The target is acylphosphatase from Rhizobium. Its site combines a helical face, a loop and neighbouring strands, and the binder is an antibody Fv with a heavy chain (HC) and a light chain (LC). All structures and binding effects here are inferred by computation, not observed.

Target sequence: MTQRCERMVIDGALDSAALLPWVERHARKLGLEQTVCQADATRLILELTGPEELIDAMEIGCLLGPIDVWVDAIERSVKHG

Starting design: VH: EVQLLESGGDLIQPGGSLRLSCAASGVTLSDYHMSWVRQAPGKGLEWVSIIGIGGRINYADSVKGRFTISRDNSKNTLYLQMHSLRAEDTAVYYCARQHNVYFMDVWGKGTTVTVSS VL: DIVMTQSPSFLSASVGDRVTITCRASQGIRFQLAWYQQKPGKAPKLLIQAAYILESGVPSRFSGSGSGTEFTLTISSLQPEDFATYYCQQFYKKPLTFGQGTKVEIK

This is the structural model for those sequences.
């Protein structure tokens, strides 16, 4: 219903071959528009567009994602028009 | 069935050292992040340390420099080496399997450390 | 550090009662909160992950709600085996911190 465009910053030890495929698959499953803005061994930055409730679900999914990563923090911000 | 069994808790004087062990069965410890959590008598829970799958380690400030977490994959065993023990380290120490670095989904039975003159 | 404060610290209730336990965080933690149950002489047991999600094998009478700074654990109809101490734990940032506990006892 209400469309949001949000930036999600994930920091940690993210050196897992399974992480990006999982993130992309989960966003697609939720019907979110997703762009990977930065992805390296310590930081993943996503831009997500869709209903806020589905962006919330995406965040839960990232918290519970592949067991072999180590997440230090996840931060979200709304992109202002 | 996943089981975690701690041992090595003892009565010890301040300044002493102990090594706690956590033997695992039904799970390969090297596939998981693992942590130690302690509970002082009649008190709540306090996170102590975590070791990640890739060997990344964190400690609570209260134990940093005195405690060392490690694991021996060939023995499927997690360790907590404690030095310079203080009365405030008195607690039941639990070994726990982490779901990522977030929360603990399997806990051991605990081993009791008492630091007293 | 993020301080987690539970309310009440102690609760006396009868079998069949609806029980509500509150957990407050000293800063926003979104929904990054877990609940544990601990019976006397036993290790804690995970009940709820991510504020809302029941762990496998946990009875449906348990539920969680809340976000941001205020969270609630509810037992819809208290059973004899539910007399225990309950802890919340945040996983928004390190160090991981627990609430002080809420002891639920028989009235």
């Amino acid at each position: 219903m209400t469309q949001r465009c949000e930036r999600m910053v994930i920091d940690g030890a993210l050196d897992s071959a399974a992480l990006l495929p999982w993130v992309e698959r989960h966003a697609r499953k939720l019907g979110l528009e997703q762009t990977v803005c930065q992805a390296d061994a310590t930081r993943l930055i996503l831009e997500l567009t869709g209903p806020e409730e589905l962006i919330d679900a995406m965040e839960i999914g990232c918290l519970l994602g592949p067991i072999d990563v180590w997440v230090d923090a996840i931060e979200r911000s709304v992109k202002h028009g | 069935e996943v089981q975690l069994l701690e041992s090595g808790g003892d009565l010890i004087q301040p300044g002493g050292s102990l090594r706690l062990s956590c033997a695992a069965s039904g799970v390969t410890l090297s596939d998981y992040h693992m942590s130690w959590v302690r509970q002082a008598p009649g008190k709540g829970l306090e996170w102590v340390s975590i070791i990640g799958i890739g060997g990344r380690i964190n400690y609570a400030d209260s134990v940093k420099g005195r405690f060392t977490i490690s694991r021996d994959n060939s023995k499927n065993t997690l360790y907590l080496q404690m030095h310079s023990l203080r009365a405030e380290d008195t607690a039941v120490y639990y070994c726990a399997r982490q779901h990522n670095v977030y929360f603990m989904d399997v806990w051991g039975k605990g081993t009791t450390v008492t630091v007293s003159s | 550090d993020i301080v987690m404060t539970q309310s009440p610290s102690f609760l006396s209730a009868s079998v069949g009662d609806r029980v509500t336990i509150t957990c407050r965080a000293s800063q926003g933690i979104r929904f990054q909160l877990a609940w544990y149950q601990q019976k006397p002489g036993k290790a804690p047991k995970l009940l709820i992950q991510a504020a809302y999600i029941l762990e496998s094998g946990v009875p449906s009478r348990f539920s969680g709600s809340g976000s941001g700074t205020e969270f609630t654990l509810t037992i819809s109809s208290l059973q004899p085996e539910d007399f225990a101490t309950y802890y919340c734990q945040q996983f928004y940032k390190k160090p991981l911190t627990f609430g002080q506990g809420t002891k639920v006892e028989i009235k």

Numbering is sequential along each chain, and residues without an HC or LC label belong to the target. The helical face runs from D56 to L64, the loop from G65 to V69, and the strands contribute A13 and residues between W70 and R76. Each candidate is compared with the working design, the best so far, initially the starting design.

Does H to F at HC position 33 improve binding? Prediction: no, it is a regression. In CDR-H1, HC H33 rests against W70 and hydrogen-bonds to the V69 backbone. Phenylalanine keeps a ring but cannot make that bond, which may be why this candidate has no reliable pose.

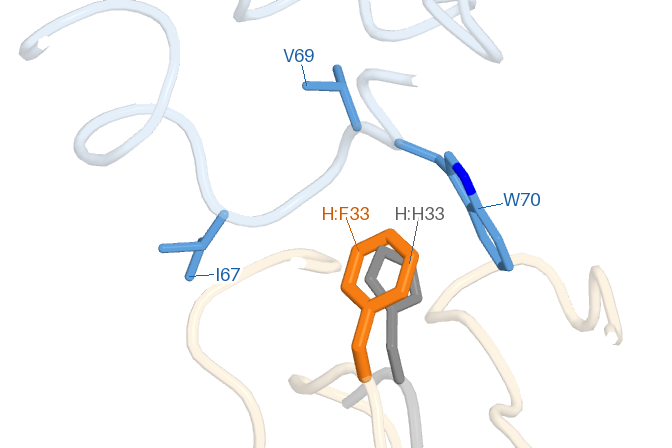
H to F at HC position 33 near I67, V69 and W70, with old side chains gray, new ones orange and target residues blue in every close-up. Dashes in these pictures mark polar contacts in a single prediction; the text counts only contacts that most of the models share.

What do H to M at HC position 33 and Q to G at LC position 32 do to binding? Prediction: little overall. Methionine keeps the W70 contact without the backbone bond, while glycine in CDR-L1 gives up L63 and only grazes I60. Other contacts rearrange, including a new hydrogen bond from LC Y92 to E59, and may offset the losses. Neither mutation is kept.

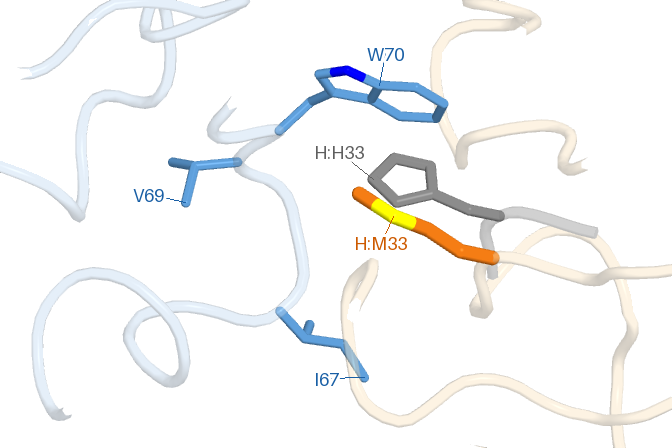
H to M at HC position 33, near I67, V69 and W70.

Is R to F at HC position 56 worse for binding? Prediction: yes, it is worse. This CDR-H2 arginine lies against W70 and forms a salt bridge with D72. Phenylalanine cannot pair with the acid, a plausible reason that no dependable pose emerges.

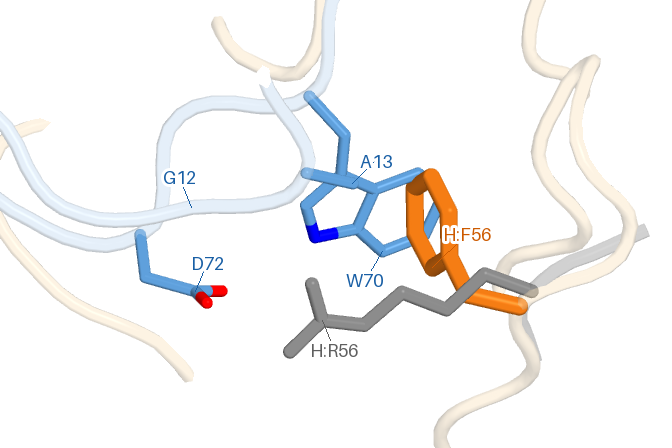
R to F at HC position 56, overlaid on the earlier pose near A13, W70 and D72.

Does F to W at LC position 31 represent an improvement? Prediction: no, binding weakens. LC F31 sits on the helix against E59, I60 and L63. The candidate's placement is uncertain, perhaps because the larger indole fits this surface poorly.

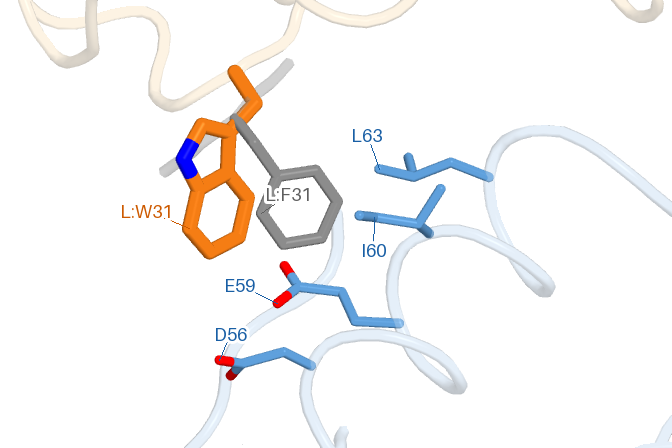
F to W at LC position 31, near D56, E59, I60 and L63.

How does Y to F at HC position 102 affect binding? Prediction: it improves it. Both rings touch L63 and V71 from CDR-H3, so shedding the hydroxyl probably suits these nonpolar neighbours. LC F91 now reaches L63, LC R30 bonds to the I74 backbone, and LC F31 trades E59 and L63 for D56. This becomes the working design.

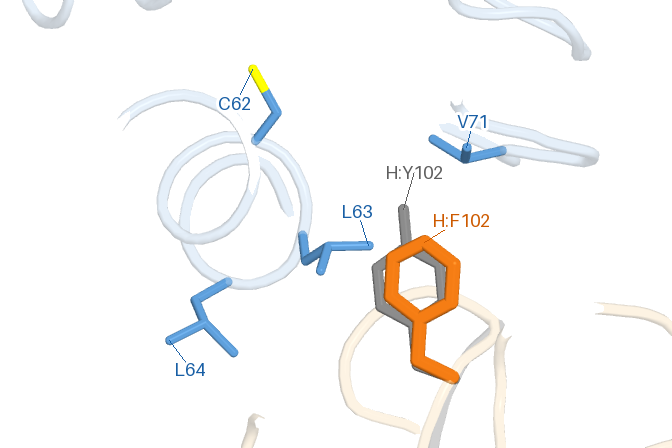
Y to F at HC position 102, near L63, L64 and V71.

Is N to R at HC position 58 a step down? Prediction: no, it is about equivalent. Arginine keeps this CDR-H2 position's contact with W70 and adds a salt bridge to D72, while HC Y32 loses I67. With HC R56 already beside D72, another positive charge may add little. The working design stays.

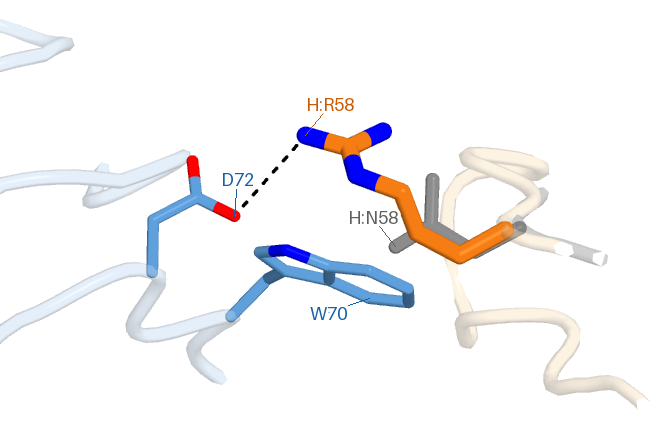
N to R at HC position 58, near W70 and D72.

Do F to I at HC position 102 and Q to D at LC position 32 improve binding? Prediction: no, they cause a large regression, with no trustworthy pose. Isoleucine removes the ring against L63 and V71. Aspartate replaces a glutamine that touches L63 and now hydrogen-bonds to E59, so it could repel that acid. Either or both may be responsible.

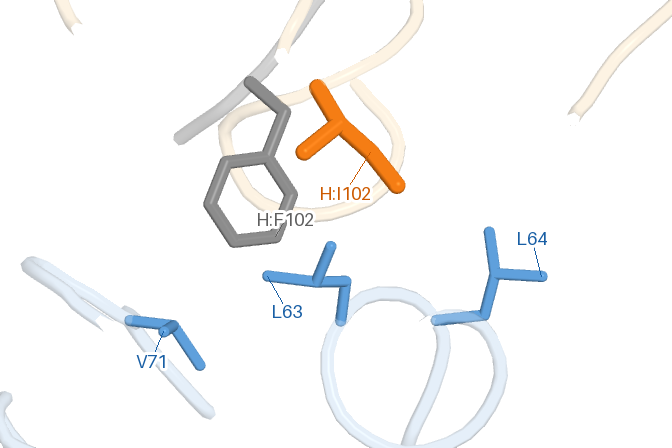
F to I at HC position 102, near L63, L64 and V71.

What does N to I at HC position 100 do? Prediction: it greatly impairs binding. In the working design, this CDR-H3 asparagine hydrogen-bonds to the P66 backbone. A branched hydrocarbon cannot take over that role, which may explain why the candidate lacks a convincing pose.

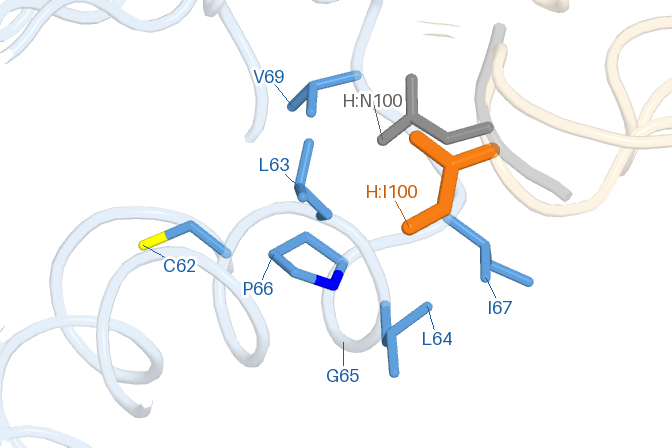
N to I at HC position 100, overlaid on the earlier pose near G65, P66, I67 and V69.

Is Y to F at HC position 32 worse than the working design? Prediction: no, it is much the same. The CDR-H1 tyrosine leans on I67, whereas phenylalanine only brushes it. That contact seems to matter little, and tyrosine stays.

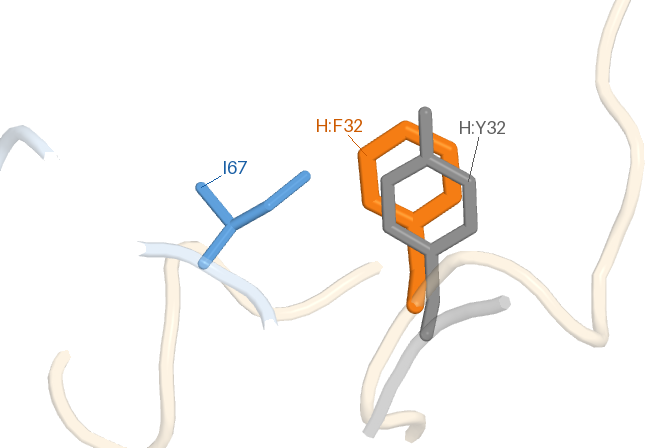
Y to F at HC position 32, near I67.

Does E to Q at LC position 55 help? Prediction: no, binding is neither clearly better nor worse. Neither side chain makes lasting target contact from this CDR-L2 position, so removing the charge presumably goes unnoticed. The mutation is dropped.

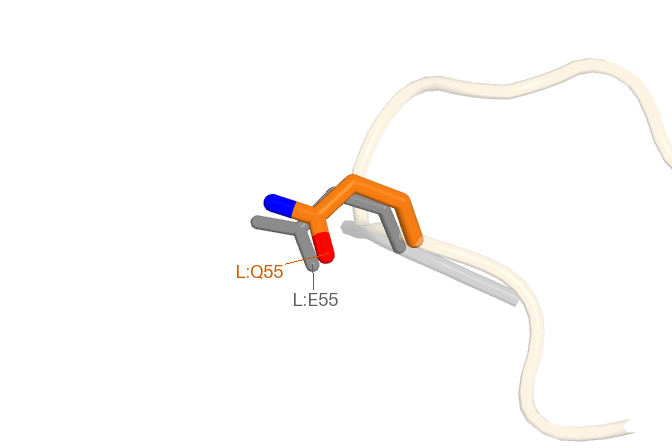
E to Q at LC position 55, with no target residue close enough to draw.

And V to T at HC position 101? Prediction: it improves binding. Threonine is shaped much like valine and preserves the CDR-H3 packing on W70 and V71, while adding a hydrogen bond to the V71 backbone. Its hydroxyl likely satisfies an exposed strand edge. HC H99 also gains a bond to the L63 backbone, HC N100 touches V71, and LC A50 meets I60. This is the new working design.

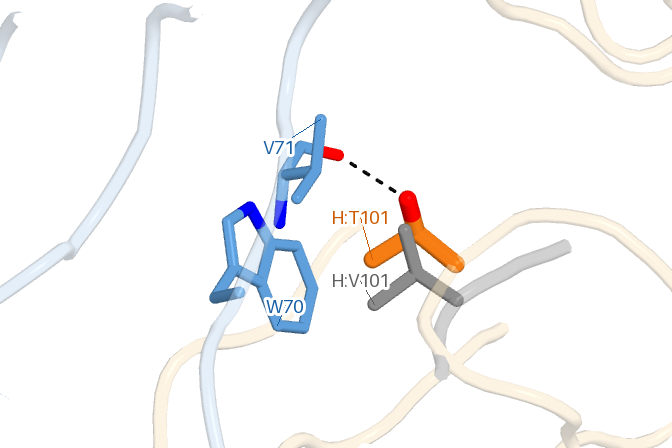
V to T at HC position 101, near W70 and V71.

Is G to N at HC position 52 worse for binding? Prediction: yes, far worse. The CDR-H2 glycine just skims W70, and asparagine leaves the pose unresolved. There may be no room for a side chain, or the loop may need glycine's backbone freedom.

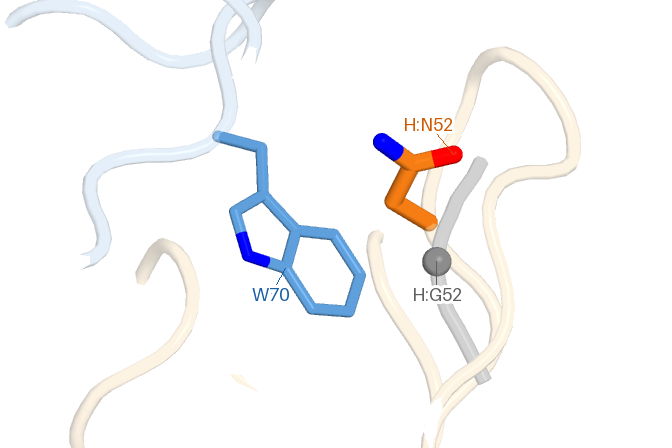
G to N at HC position 52, near W70.

Do T to I at HC position 101 and F to V at LC position 31 make an improvement? Prediction: no, a large regression. Isoleucine still touches W70 and V71 but forfeits the backbone bond, and the smaller valine keeps I60 but loses D56. Also gone are the HC H99 bond to L63, the HC N100 packing on V71 and the LC I53 contact with L64. The blame cannot be divided between the mutations.

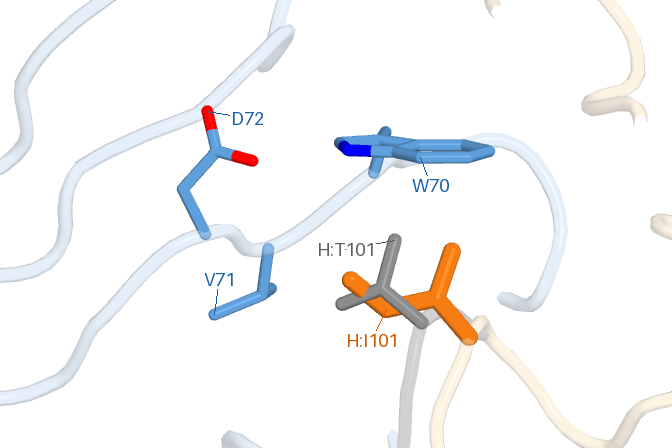
T to I at HC position 101, near W70, V71 and D72.

What about N to H at HC position 100 with T to K at HC position 101? Prediction: they severely impair binding, and no credible pose appears. HC N100 by now bonds to the backbones of P66, V69 and V71, and HC T101 to that of V71. Two larger side chains probably disrupt this close network, though their separate effects are unknown.

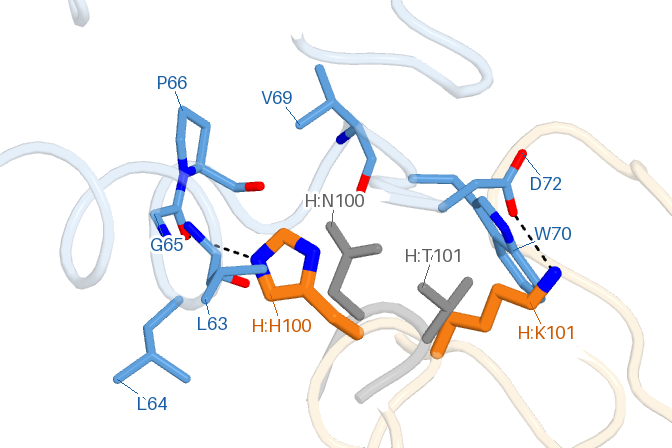
N to H at HC position 100 and T to K at HC position 101, near P66, V69 and W70.

Is K to S at LC position 94 a loss? Prediction: no, it is roughly equivalent. This CDR-L3 lysine pairs with D72 in the starting design but only grazes V71 and D72 in the working design. Serine makes no stable contact, apparently at little cost. Lysine stays.

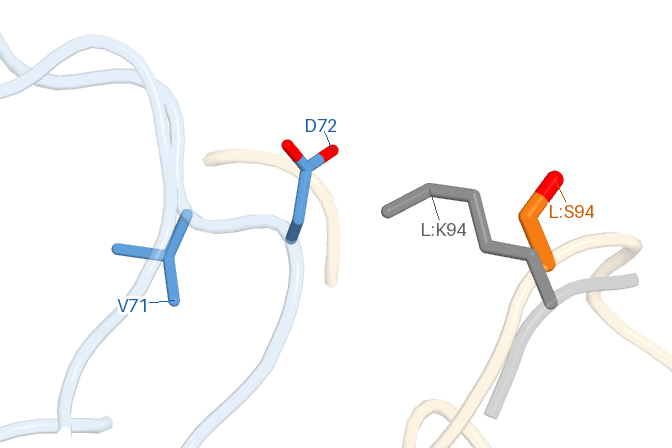
K to S at LC position 94, near V71 and D72.

Does G to R at HC position 52 improve binding? Prediction: no, it is a major regression. Arginine might seem suited to nearby W70 and D72, yet replacing the lightly touching glycine again gives no reliable pose. As with asparagine, crowding or loop strain is a likely cause.

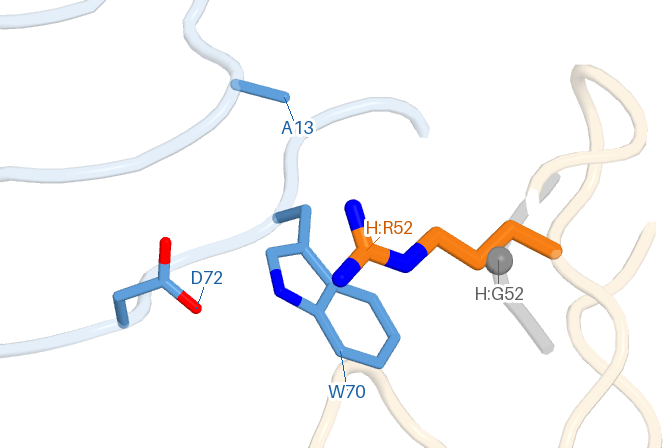
G to R at HC position 52, near A13, W70 and D72.

How do H to F at HC position 33 and N to D at HC position 58 affect binding? Prediction: they improve it greatly. Both positions still touch W70, the bond from HC position 33 to V69 disappears, and LC A50 moves from I60 to L64. These contacts do not explain so large a gain. HC F33 fares worse alone in the starting design, so its effect seems to depend on HC D58, the CDR-H3 mutations, or both. Neither new mutation can be credited separately, and both are kept.

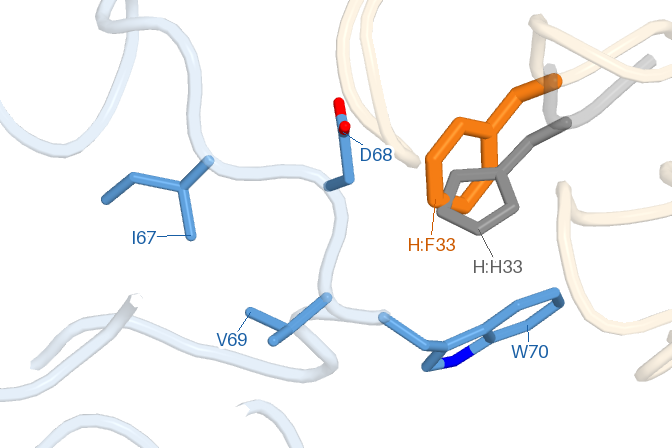
H to F at HC position 33, near I67, D68, V69 and W70.

This candidate is the overall best, with a confidently modelled interface and far better predicted binding than the start. It carries four HC mutations: H to F at position 33, N to D at 58, V to T at 101 and Y to F at 102.

Final design: VH: EVQLLESGGDLIQPGGSLRLSCAASGVTLSDYFMSWVRQAPGKGLEWVSIIGIGGRIDYADSVKGRFTISRDNSKNTLYLQMHSLRAEDTAVYYCARQHNTFFMDVWGKGTTVTVSS VL: DIVMTQSPSFLSASVGDRVTITCRASQGIRFQLAWYQQKPGKAPKLLIQAAYILESGVPSRFSGSGSGTEFTLTISSLQPEDFATYYCQQFYKKPLTFGQGTKVEIK

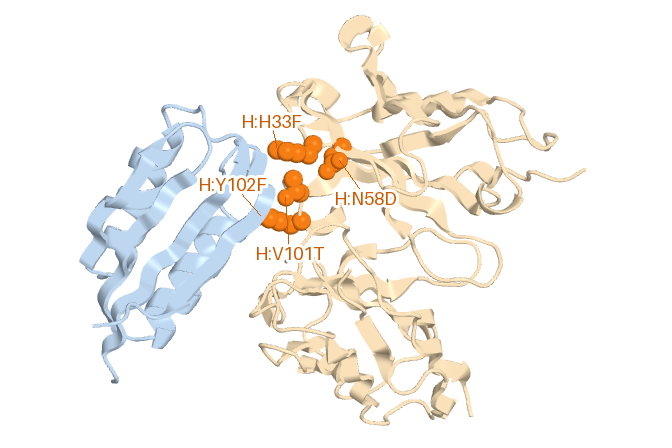
The final complex, with the target pale blue, the binder pale orange and side chains that differ from the start as orange spheres.

The predictions favor a binder that surrounds W70, covers the nonpolar patch of I60, L63, L64 and V71, and hydrogen-bonds to the backbone between them. Around W70, they favor glycine at HC position 52, arginine at HC position 56 to reach D72, and HC F33 together with HC D58 in this final setting. Along the loop and strand, they favor the compact polar side chains of HC N100 and HC T101. The nonpolar patch suits phenylalanine at HC position 102 and LC position 31, supported by HC F103 on L64, while LC R30 and LC Q32 engage E59.

The changes to avoid, by these predictions, are a side chain at HC position 52, loss of the charge at HC position 56, tryptophan at LC position 31, and bulky or nonpolar replacements at HC positions 100 and 101, although some of those replacements are tested only in pairs.